# Tuning a nanobody against a nitrate transporter ATPase

The starting design was a 114-residue nanobody, modelled against a helical patch and neighbouring loops on a bacterial nitrate ABC transporter (ATPase subunits C and D, possibly a single domain). All structures and outcomes here were computed, not measured.

Target sequence: MSSFVEIKGIEKEFNLQDGNKNIVLKEINLDIKQGDFISLIGHSGCGKSTLLNIVAGLEKPTEGSVKVDGQLVKQPFRDRMVVFQNYSLLPWLTAWENIALFVNKAMPRKSTHERNQIIASHLEMVGLKDAANKKPSQLSGGMKQRVALARALAIQPKLLLLDEPFGALDALTRGSLQIELMRICNICHITTIMVTHDIDEALLLSDQVVMLNNGPAATIGQVLDVPLEHPRSIDMMNDPKYHVLRHEMMQFLQNQERAKYSQV

Starting nanobody: QVQLVESGGGLVQAEGSLRLSCLVSGDYSTVFAMGWYRQAPGKQREFVARILFGGNLLYADSVRGRFTISKDNSKKTLYLQMGSLQPEDTAVYYCRLDSRGEYWGQGTQVTVSS

Predicted starting complex, target first:
């Protein structure tokens, strides 16, 4: 049985103005099971976001291919929804309207009543029922991120792609949204790939953590299974397995930092 | 408030069929998932099937191909059609709705005899 997401032989290079090439990713191979939550971890600039964009179809690989549910990825499509750190909400539309724009485009054959129920249920899912008529200028960063998440999920993608989804949020807001995301992903059984630099976030949310070596020509350095029981909470810090996994991830990142200095 | 009332459980012979119903009362408009769980004696409650509000269907591997989840919005009723029943399907079956929180029914007993 083929995996749900198949990343095979991915290489990515960019042309520099001096005629040289910047190789960002090399020989990336990764298979992801349906419903799994995967985090991509590594130092800044190692190609995590480039890989995420290739899976989304937003960036074309130089070599290799990506398949999602047996379909080759060639371009962006509604099956693969990206939630960016910067929210990308339309500032002249309310929270409701931001979600409705996507729902109306993706589901033109559903009745207006049905589409309105989808929008309402997803605003409720992220706890923003009472903020539906507010525009982004009236929303906190945490509320904007909840709208962006609701918008992505409302069109029922096969794959959810998260690019530093909590990076601009304060600690309390981040913690609240992480727990809500975990609940949503469990209920929806949605396959998810998240780019993050936060070790504890990755251990809270992920079934596997994929750690990339430093660039240039970044490769997969290590893949860790996260066998912590669901639902997870801060209480997972009392589990010895948590500390072993956290230590391994910290050691990986520290070893990458030492290798960076050794390349003089 | 949302209330859930299951019905349709009972005793059935192996390879038989049974249809469970879950009547939903209260505000239906903010629910984003509806589903069935089951709990066999001495075991933990486990997922059986779920309908997401947008229409996507999810099944546990153990029931895929044998069970069908559906809903009738006009009757506010969630259904589980169970076919090719086996003794290991014996359990109390619970209806569940997900919104901001979770809502559970009282359960209905399904017993599959050999």
């Amino acid at each position: 049985m083929s995996s749900f997401v198949e990343i095979k032989g991915i290489e990515k290079e960019f042309n520099l103005q001096d005629g040289n090439k910047n190789i960002v990713l090399k020989e990336i191979n990764l298979d992801i099971k349906q419903g799994d939550f995967i985090s991509l971890i590594g130092h800044s600039g190692c190609g995590k976001s480039t890989l995420l964009n290739i899976v989304a179809g937003l960036e074309k690989p130089t070599e290799g291919s990506v398949k999602v549910d047996g379909q080759l990825v060639k371009q962006p499509f509604r099956d693969r929804m990206v939630v960016f750190q910067n929210y990308s909400l339309l500032p002249w539309l309310t929270a409701w309207e931001n979600i409705a724009l996507f729902v109306n485009k993706a589901m033109p054959r559903k009745s207006t009543h049905e589409r309105n129920q989808i929008i309402a249920s997803h605003l409720e899912m992220v706890g923003l029922k009472d903020a539906a008529n507010k525009k982004p200028s009236q929303l906190s960063g945490g509320m904007k991120q909840r709208v962006a998440l609701a918008r992505a999920l409302a069109i029922q993608p096969k794959l959810l792609l998260l690019d530093e989804p909590f990076g601009a949020l304060d600690a309390l807001t981040r913690g609240s949204l992480q727990i809500e995301l975990m609940r949503i992903c469990n209920i929806c059984h949605i396959t998810t790939i998240m780019v993050t630099h936060d070790i504890d976030e990755a251990l809270l949310l992920s079934d596997q953590v994929v750690m990339l070596n430093n660039g240039p020509a970044a490769t997969i350095g290590q893949v860790l299974d996260v066998p912590l029981e669901h639902p997870r909470s801060i209480d997972m810090m009392n589990d010895p397995k948590y500390h072993v996994l956290r230590h391994e991830m910290m050691q990986f990142l520290q070893n990458q930092e030492r290798a960076k200095y050794s390349q003089v | 408030q949302v209330q859930l009332v299951e019905s349709g459980g009972g005793l059935v012979q192996a390879e038989g069929s049974l249809r469970l119903s879950c009547l939903v009362s209260g505000d239906y408009s903010t629910v984003f998932a509806m589903g069935w769980y089951r709990q066999a004696p001495g075991k933990q409650r486990e997922f059986v099937a779920r309908i997401l509000f947008g229409g996507n269907l999810l099944y546990a591997d153990s029931v895929r191909g044998r069970f069908t989840i559906s809903k009738d919005n006009s009757k506010k009723t969630l259904y589980l059609q169970m076919g090719s029943l086996q003794p290991e399907d014996t359990a109390v079956y619970y209806c569940r709705l997900d919104s901001r929180g979770e809502y559970w029914g009282q359960g209905t007993q399904v017993t599959v005899s050999s």

Numbering runs sequentially along each chain, without an antibody scheme. In CDR1, the binder's Thr30 rested on target Glu124, and Phe32 on Met125 and Ile187. CDR2 laid Phe53 across target Gln117, Ile118 and Ser121, Leu52 against Cys188 and Leu58 against His189, while Arg50 hydrogen-bonded to the Ile187 backbone. From CDR3, Asp98 met target Ile187 and Arg100 reached Glu124. Each variant was built on the baseline, the best design up to that point.

1. The V31I variant's affinity was estimated to be far below the baseline's. The binder's Val31, in CDR1, had only grazed target Ser121, and with isoleucine there was no reliable pose. That faint contact does not explain why one extra carbon cost so much.

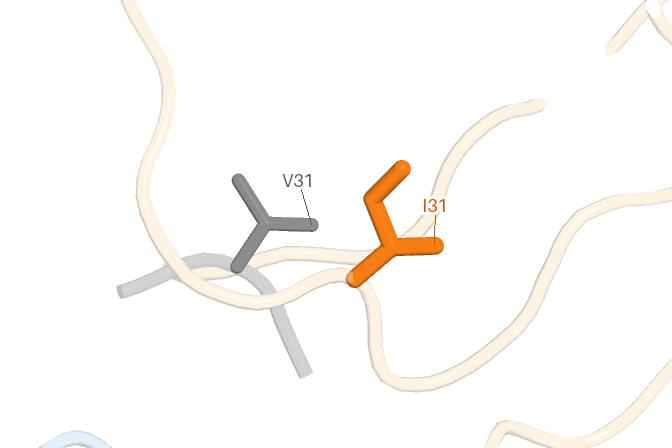
V31I, with no target residue near enough to draw; close-ups show old side chains in gray, new ones in orange and target residues in blue. Only one of the repeated predictions is pictured each time, with dashes for its possible hydrogen bonds; the text goes by what most predictions agree on, which may be fewer bonds.

2. After V31L, F32N and R50L, predicted affinity fell sharply, and the binder could not be placed with confidence. Its Phe32 had covered target Met125 and Ile187, nonpolar side chains that a small polar asparagine suits poorly. Leucine also could not reproduce Arg50's hydrogen bond. Either loss might have mattered, as might Leu31.

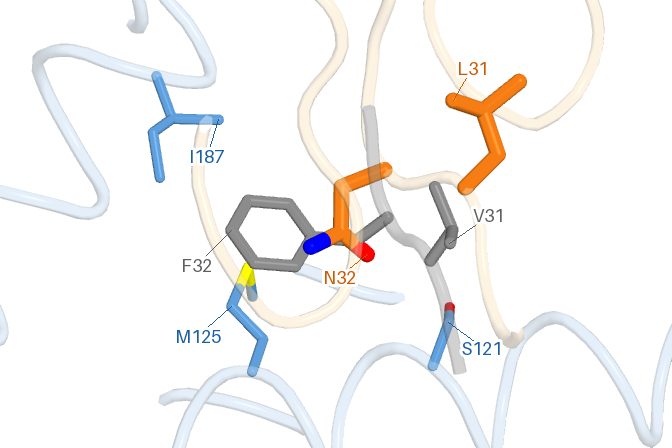
F32N and V31L beside target Ser121, Met125 and Ile187.

3. The model suggested that T30I left affinity much lower than before. The binder's Thr30 had lain against target Glu124, and the variant had no dependable pose. Replacing a hydroxyl with hydrocarbon beside a carboxylate may have been unfavorable.

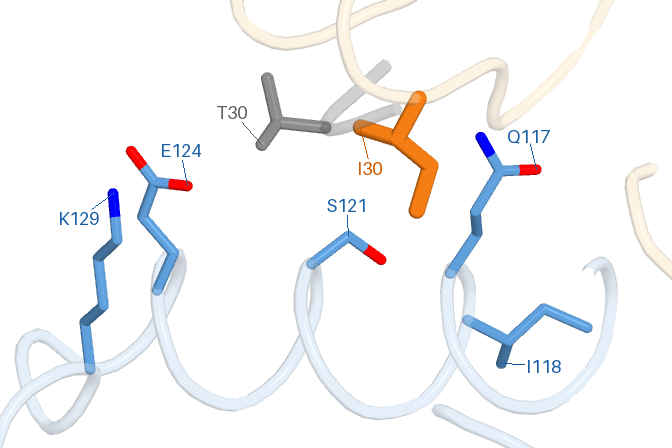
T30I with target Gln117, Ile118, Ser121, Glu124 and Lys129.

4. Combining G55T, L58N and R96H put estimated affinity far below the baseline's. The binder's Gly55 and Arg96 had only brushed target Gln156 and Ile187, respectively, whereas Leu58 packed against His189. Losing that nonpolar cover is one possible cause, but the uncertain pose left the three mutations inseparable.

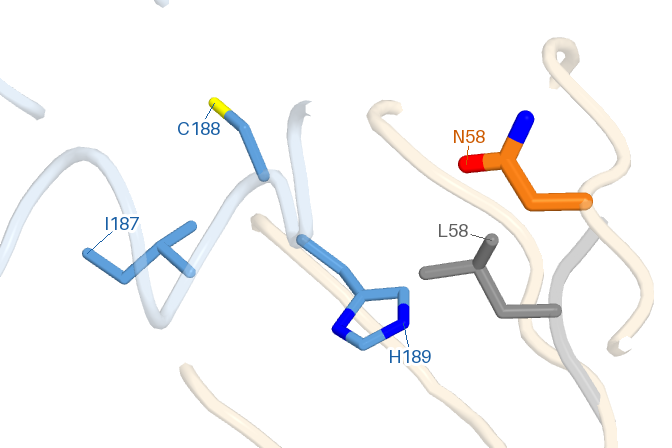
L58N near target Ile187, Cys188 and His189.

5. With V31I, F53V and D98N, predicted affinity rose, and this variant became the baseline. The binder's Ile31 made a backbone hydrogen bond to target Ser121. The smaller Val53 kept Ile118 and Ser121 but let go of Gln117, and Asn98 stayed on Ile187 without aspartate's charge. Binder Phe32 spread onto target His122 and Cys188, while Arg50 left Ile187 to bond with the Cys188 backbone. Perhaps the trimmed CDR2 let the binder settle differently. No mutation can take sole credit, but V31I had fared badly alone, so its context evidently mattered.

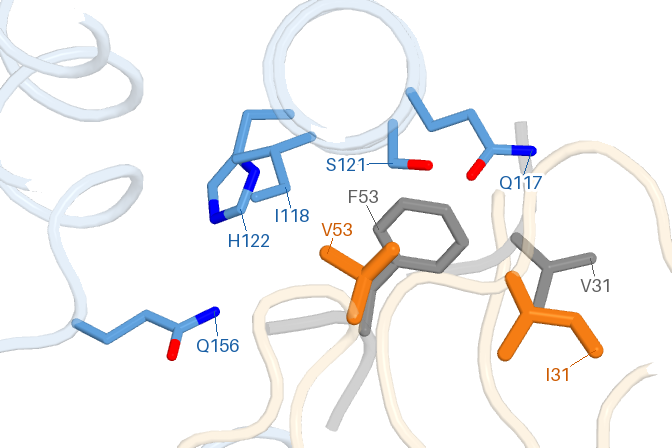
F53V and V31I with target Gln117, Ile118, Ser121, His122 and Gln156.

6. The model suggested that T30S, R50Y and N98L left affinity far lower, with no trustworthy pose. The binder's Thr30 had by now been only lightly touching target Ser121 and Glu124, while Arg50 bonded to the Cys188 backbone and Asn98 packed on Ile187. A rigid tyrosine may have been unable to stand in for the flexible arginine, though it was not tested alone.

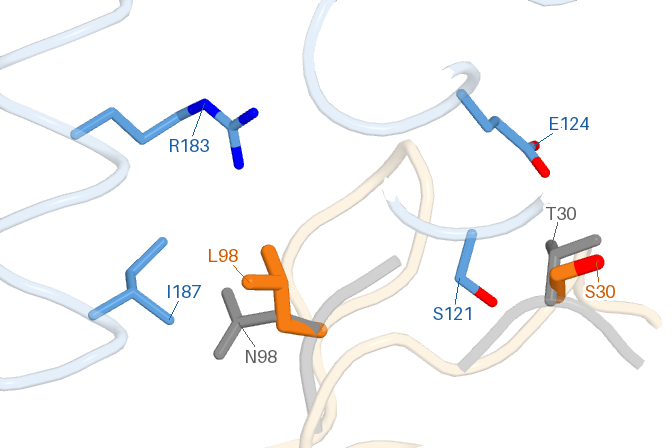
T30S and N98L with target Ser121, Glu124, Arg183 and Ile187.

7. The variant carrying G55R, N56I and R100K had a much lower estimated affinity than the baseline. The binder's Arg55 found no lasting contact, and Ile56 packed on target Ile118 and Gln156 but lacked Asn56's backbone hydrogen bond to Gln156. Binder Leu52 also lost Gln156. Lys100 kept none of Arg100's contacts, which had included a salt bridge to target Glu180 and an unfavorable approach to Arg146. Disturbing the CDR2 turn could account for the drop, but the mutations were not separated.

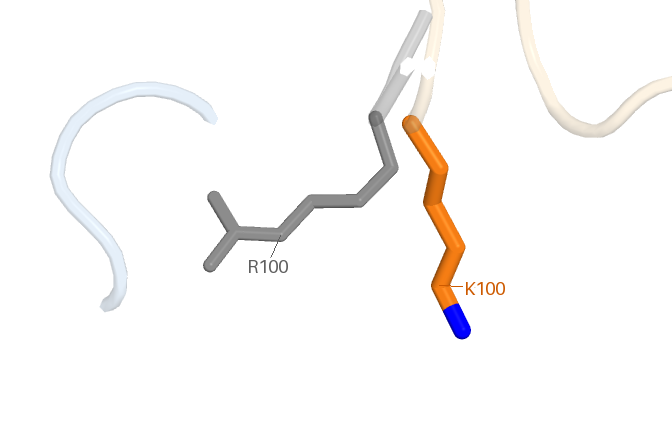
R100K, with the old binder laid onto the new pose and no target residue near enough to draw.

8. Following R50F, V53L and R96Y, computed affinity dropped steeply and no convincing pose emerged. The binder's Val53 had sat on target Ile118 and Ser121. Arg50 had bonded to the backbone of target Cys188, and Arg96 to those of Asn186 and Ile187. Exposed backbone carbonyls welcome hydrogen-bond donors, so aromatic rings may have been poor substitutes for these arginines.

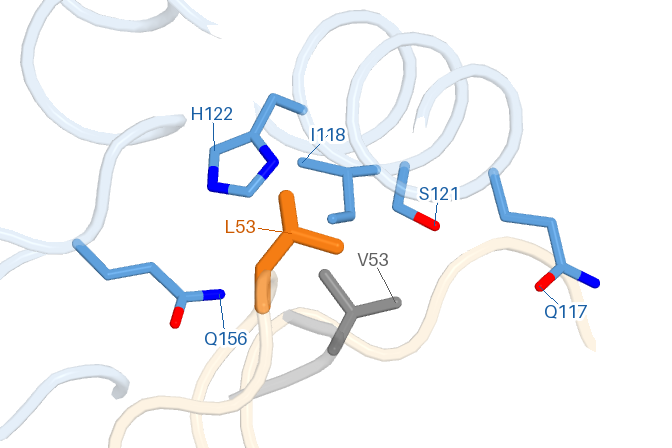
V53L, laid onto the earlier design's pose, with target Gln117, Ile118, Ser121, His122 and Gln156.

9. The model suggested that V53I left affinity about where it was, and the baseline kept valine. The binder's Ile53 covered the same target residues, Ile118 and Ser121. Nearby contacts were traded, with binder Gly54 switching its backbone hydrogen bond from target Lys110 to Gln156. The site seemed to accept either branched side chain.

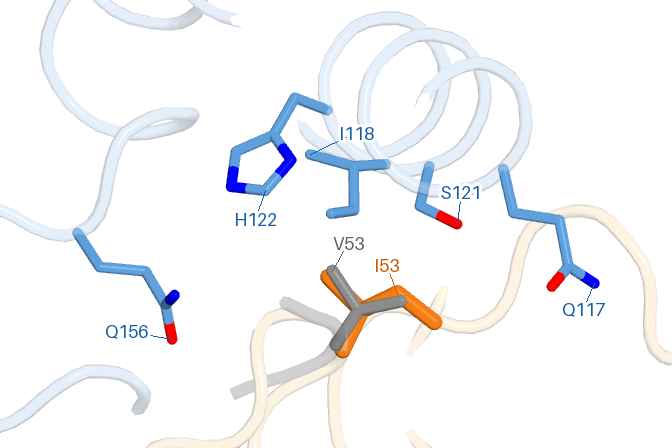
V53I with target Gln117, Ile118, Ser121, His122 and Gln156.

10. Estimated affinity for the G54A, N98I and R100Y variant was far below the baseline's, and its placement was uncertain. The binder's Gly54 had bonded through its backbone to target Lys110, Asn98 had rested on Ile187, and Arg100 had reached Glu124, Met125 and Glu180. Alanine may have restricted the CDR2 turn, or the larger nonpolar groups may have fitted CDR3 poorly.

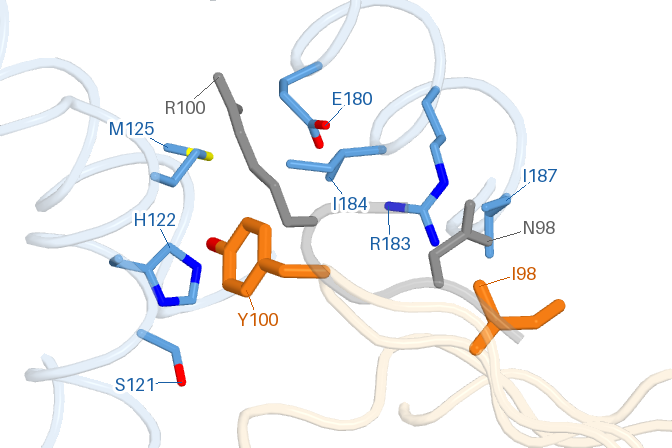
R100Y and N98I with target residues including Met125, Glu180, Arg183 and Ile187.

11. After F32I, L52N and R96N, predicted affinity decreased greatly, with no reliable pose. The binder's Phe32 had spanned target His122, Met125, Ile187 and Cys188, a surface isoleucine would struggle to cover. Leu52's packing on Gln156 and Cys188 and Arg96's bonds to the target backbone were also at stake, so the cause remained open.

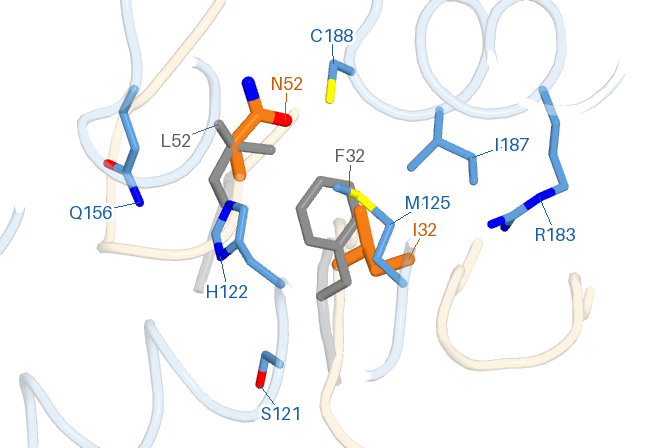
F32I and L52N, laid onto the earlier design's pose, with target residues including His122, Met125, Gln156, Ile187 and Cys188.

12. The model suggested that N56G left affinity higher than before, and it joined the baseline. The binder's Gly56 gave up asparagine's packing on target Gln156 but kept the backbone hydrogen bond. Binder Gly54 gained a bond to Gln156 too, and framework Tyr37 reached target His189, although Val53 slipped off Ser121. Glycine's flexibility may have helped the turn present its backbone to the target.

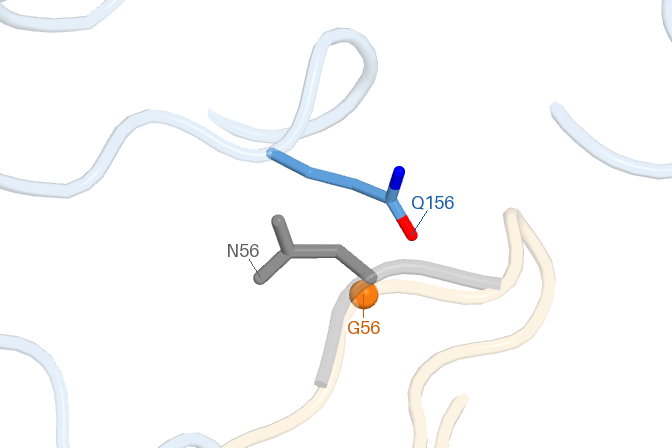
N56G beside target Gln156.

13. The L52F variant's affinity was estimated to be much lower than the baseline's. The binder's Leu52 had packed on target Gln156, whereas the phenylalanine lay on Ile187 and Cys188. That looks like a good nonpolar match, but framework Tyr37 and Phe47 both lost target His189. The larger ring may have nudged the binder out of position, outweighing a few new contacts elsewhere.

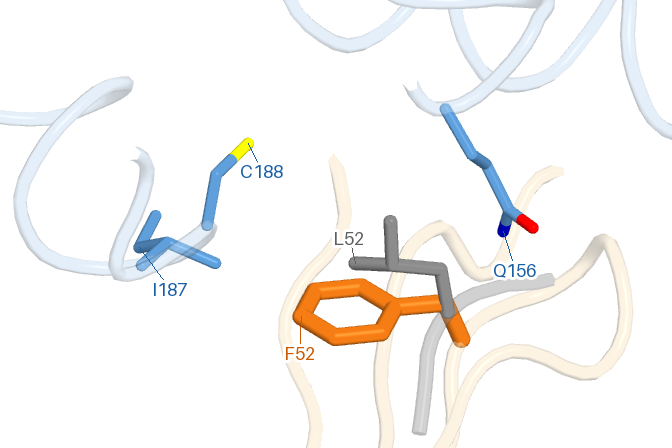
L52F with target Gln156, Ile187 and Cys188.

14. With R100S, predicted affinity increased, and the serine was carried forward. The binder's Arg100 had formed a salt bridge with target Glu124, which Ser100 scarcely touched. Binder Val53 regained target Ser121 and framework Arg64 paired with Asp69, while the Tyr37–His189 and Gly54–Gln156 contacts disappeared. A short side chain may have let the binder settle more comfortably. The arginine's salt bridge was apparently dispensable.

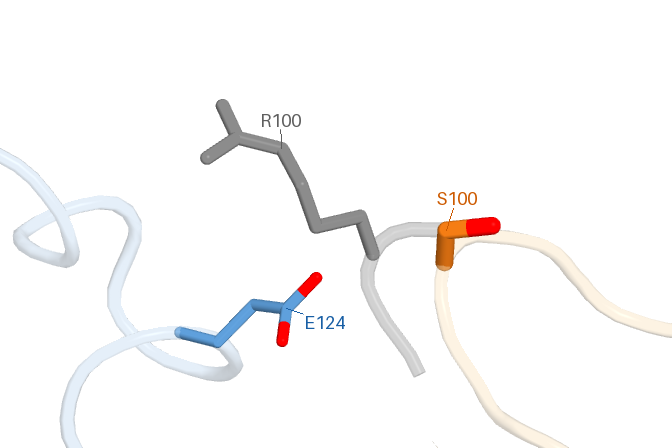
R100S beside target Glu124.

15. The model suggested that F32M, G54A and L58I left affinity far lower, and the pose shifted. The binder's Phe32 had covered target Ser121, His122, Met125, Ile187 and Cys188. Met32 kept only Ile187 of these, adding Ile184 and a backbone bond to Gln156. Binder Ala54 moved from target Lys110 to Gln156, Ile58 kept His189 but lost Gln34, and Arg50 lost its Cys188 bond. Removing the ring may have unseated the binder, though the other mutations could have contributed.

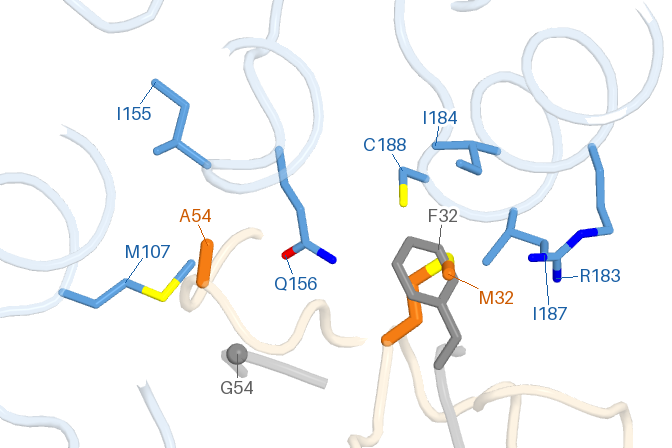
F32M and G54A with target residues including Gln156, Ile184, Ile187 and Cys188.

16. The R50N variant's estimated affinity was far below the baseline's. The binder's Asn50 bonded to the backbones of target Ile187 and Cys188, where Arg50 had reached only Cys188. However, binder Phe32 lost target Ser121, His122 and Cys188 while picking up Glu124. The shorter side chain may have gained its hydrogen bond at the expense of the ring's seating.

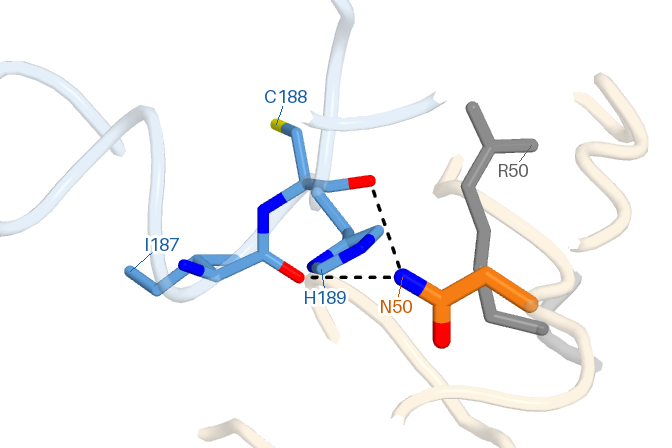
R50N with target Ile187, Cys188 and His189.

The best design was variant 14, carrying V31I, F53V, N56G, D98N and R100S. It had a confidently modelled interface and a predicted affinity far above the starting design's.

Final nanobody: QVQLVESGGGLVQAEGSLRLSCLVSGDYSTIFAMGWYRQAPGKQREFVARILVGGGLLYADSVRGRFTISKDNSKKTLYLQMGSLQPEDTAVYYCRLNSSGEYWGQGTQVTVSS

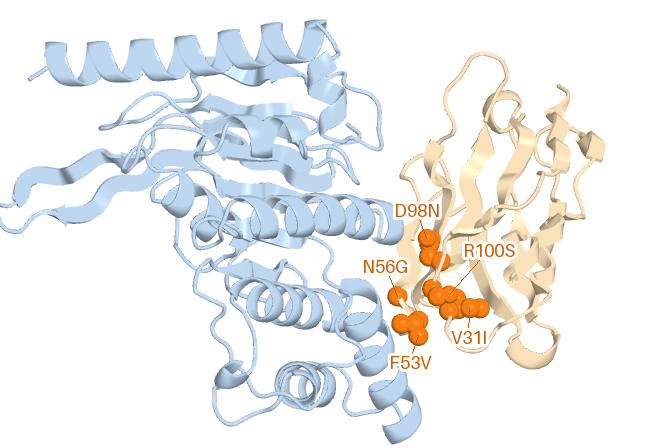
The final complex, with the target in pale blue, the binder in pale orange and side chains that differ from the start as orange spheres.

For this target, the predictions favor a broad aromatic ring at binder position 32, covering target Ser121, His122, Met125, Ile187 and Cys188, although Phe32 was only ever replaced alongside other mutations. They favor a long hydrogen-bond donor, Arg50, at the Cys188 backbone, leucine at 52 against Gln156 and Cys188, and valine or isoleucine at 53 on Ile118 and Ser121. Glycines at 54 and 56 offer backbone bonds to target Lys110 and Gln156, and a small serine is preferred to arginine at 100.

With less direct evidence, they support keeping binder Phe47 and Leu58 on target His189, Arg96 and neutral Asn98 around Asn186 and Ile187, and Arg64 opposite Asp69. They argue against isoleucine at 30, phenylalanine at 52, asparagine at 50, and V31I on its own. Above all, avoid chasing an extra local contact when it pulls the binder's ring or framework off the target.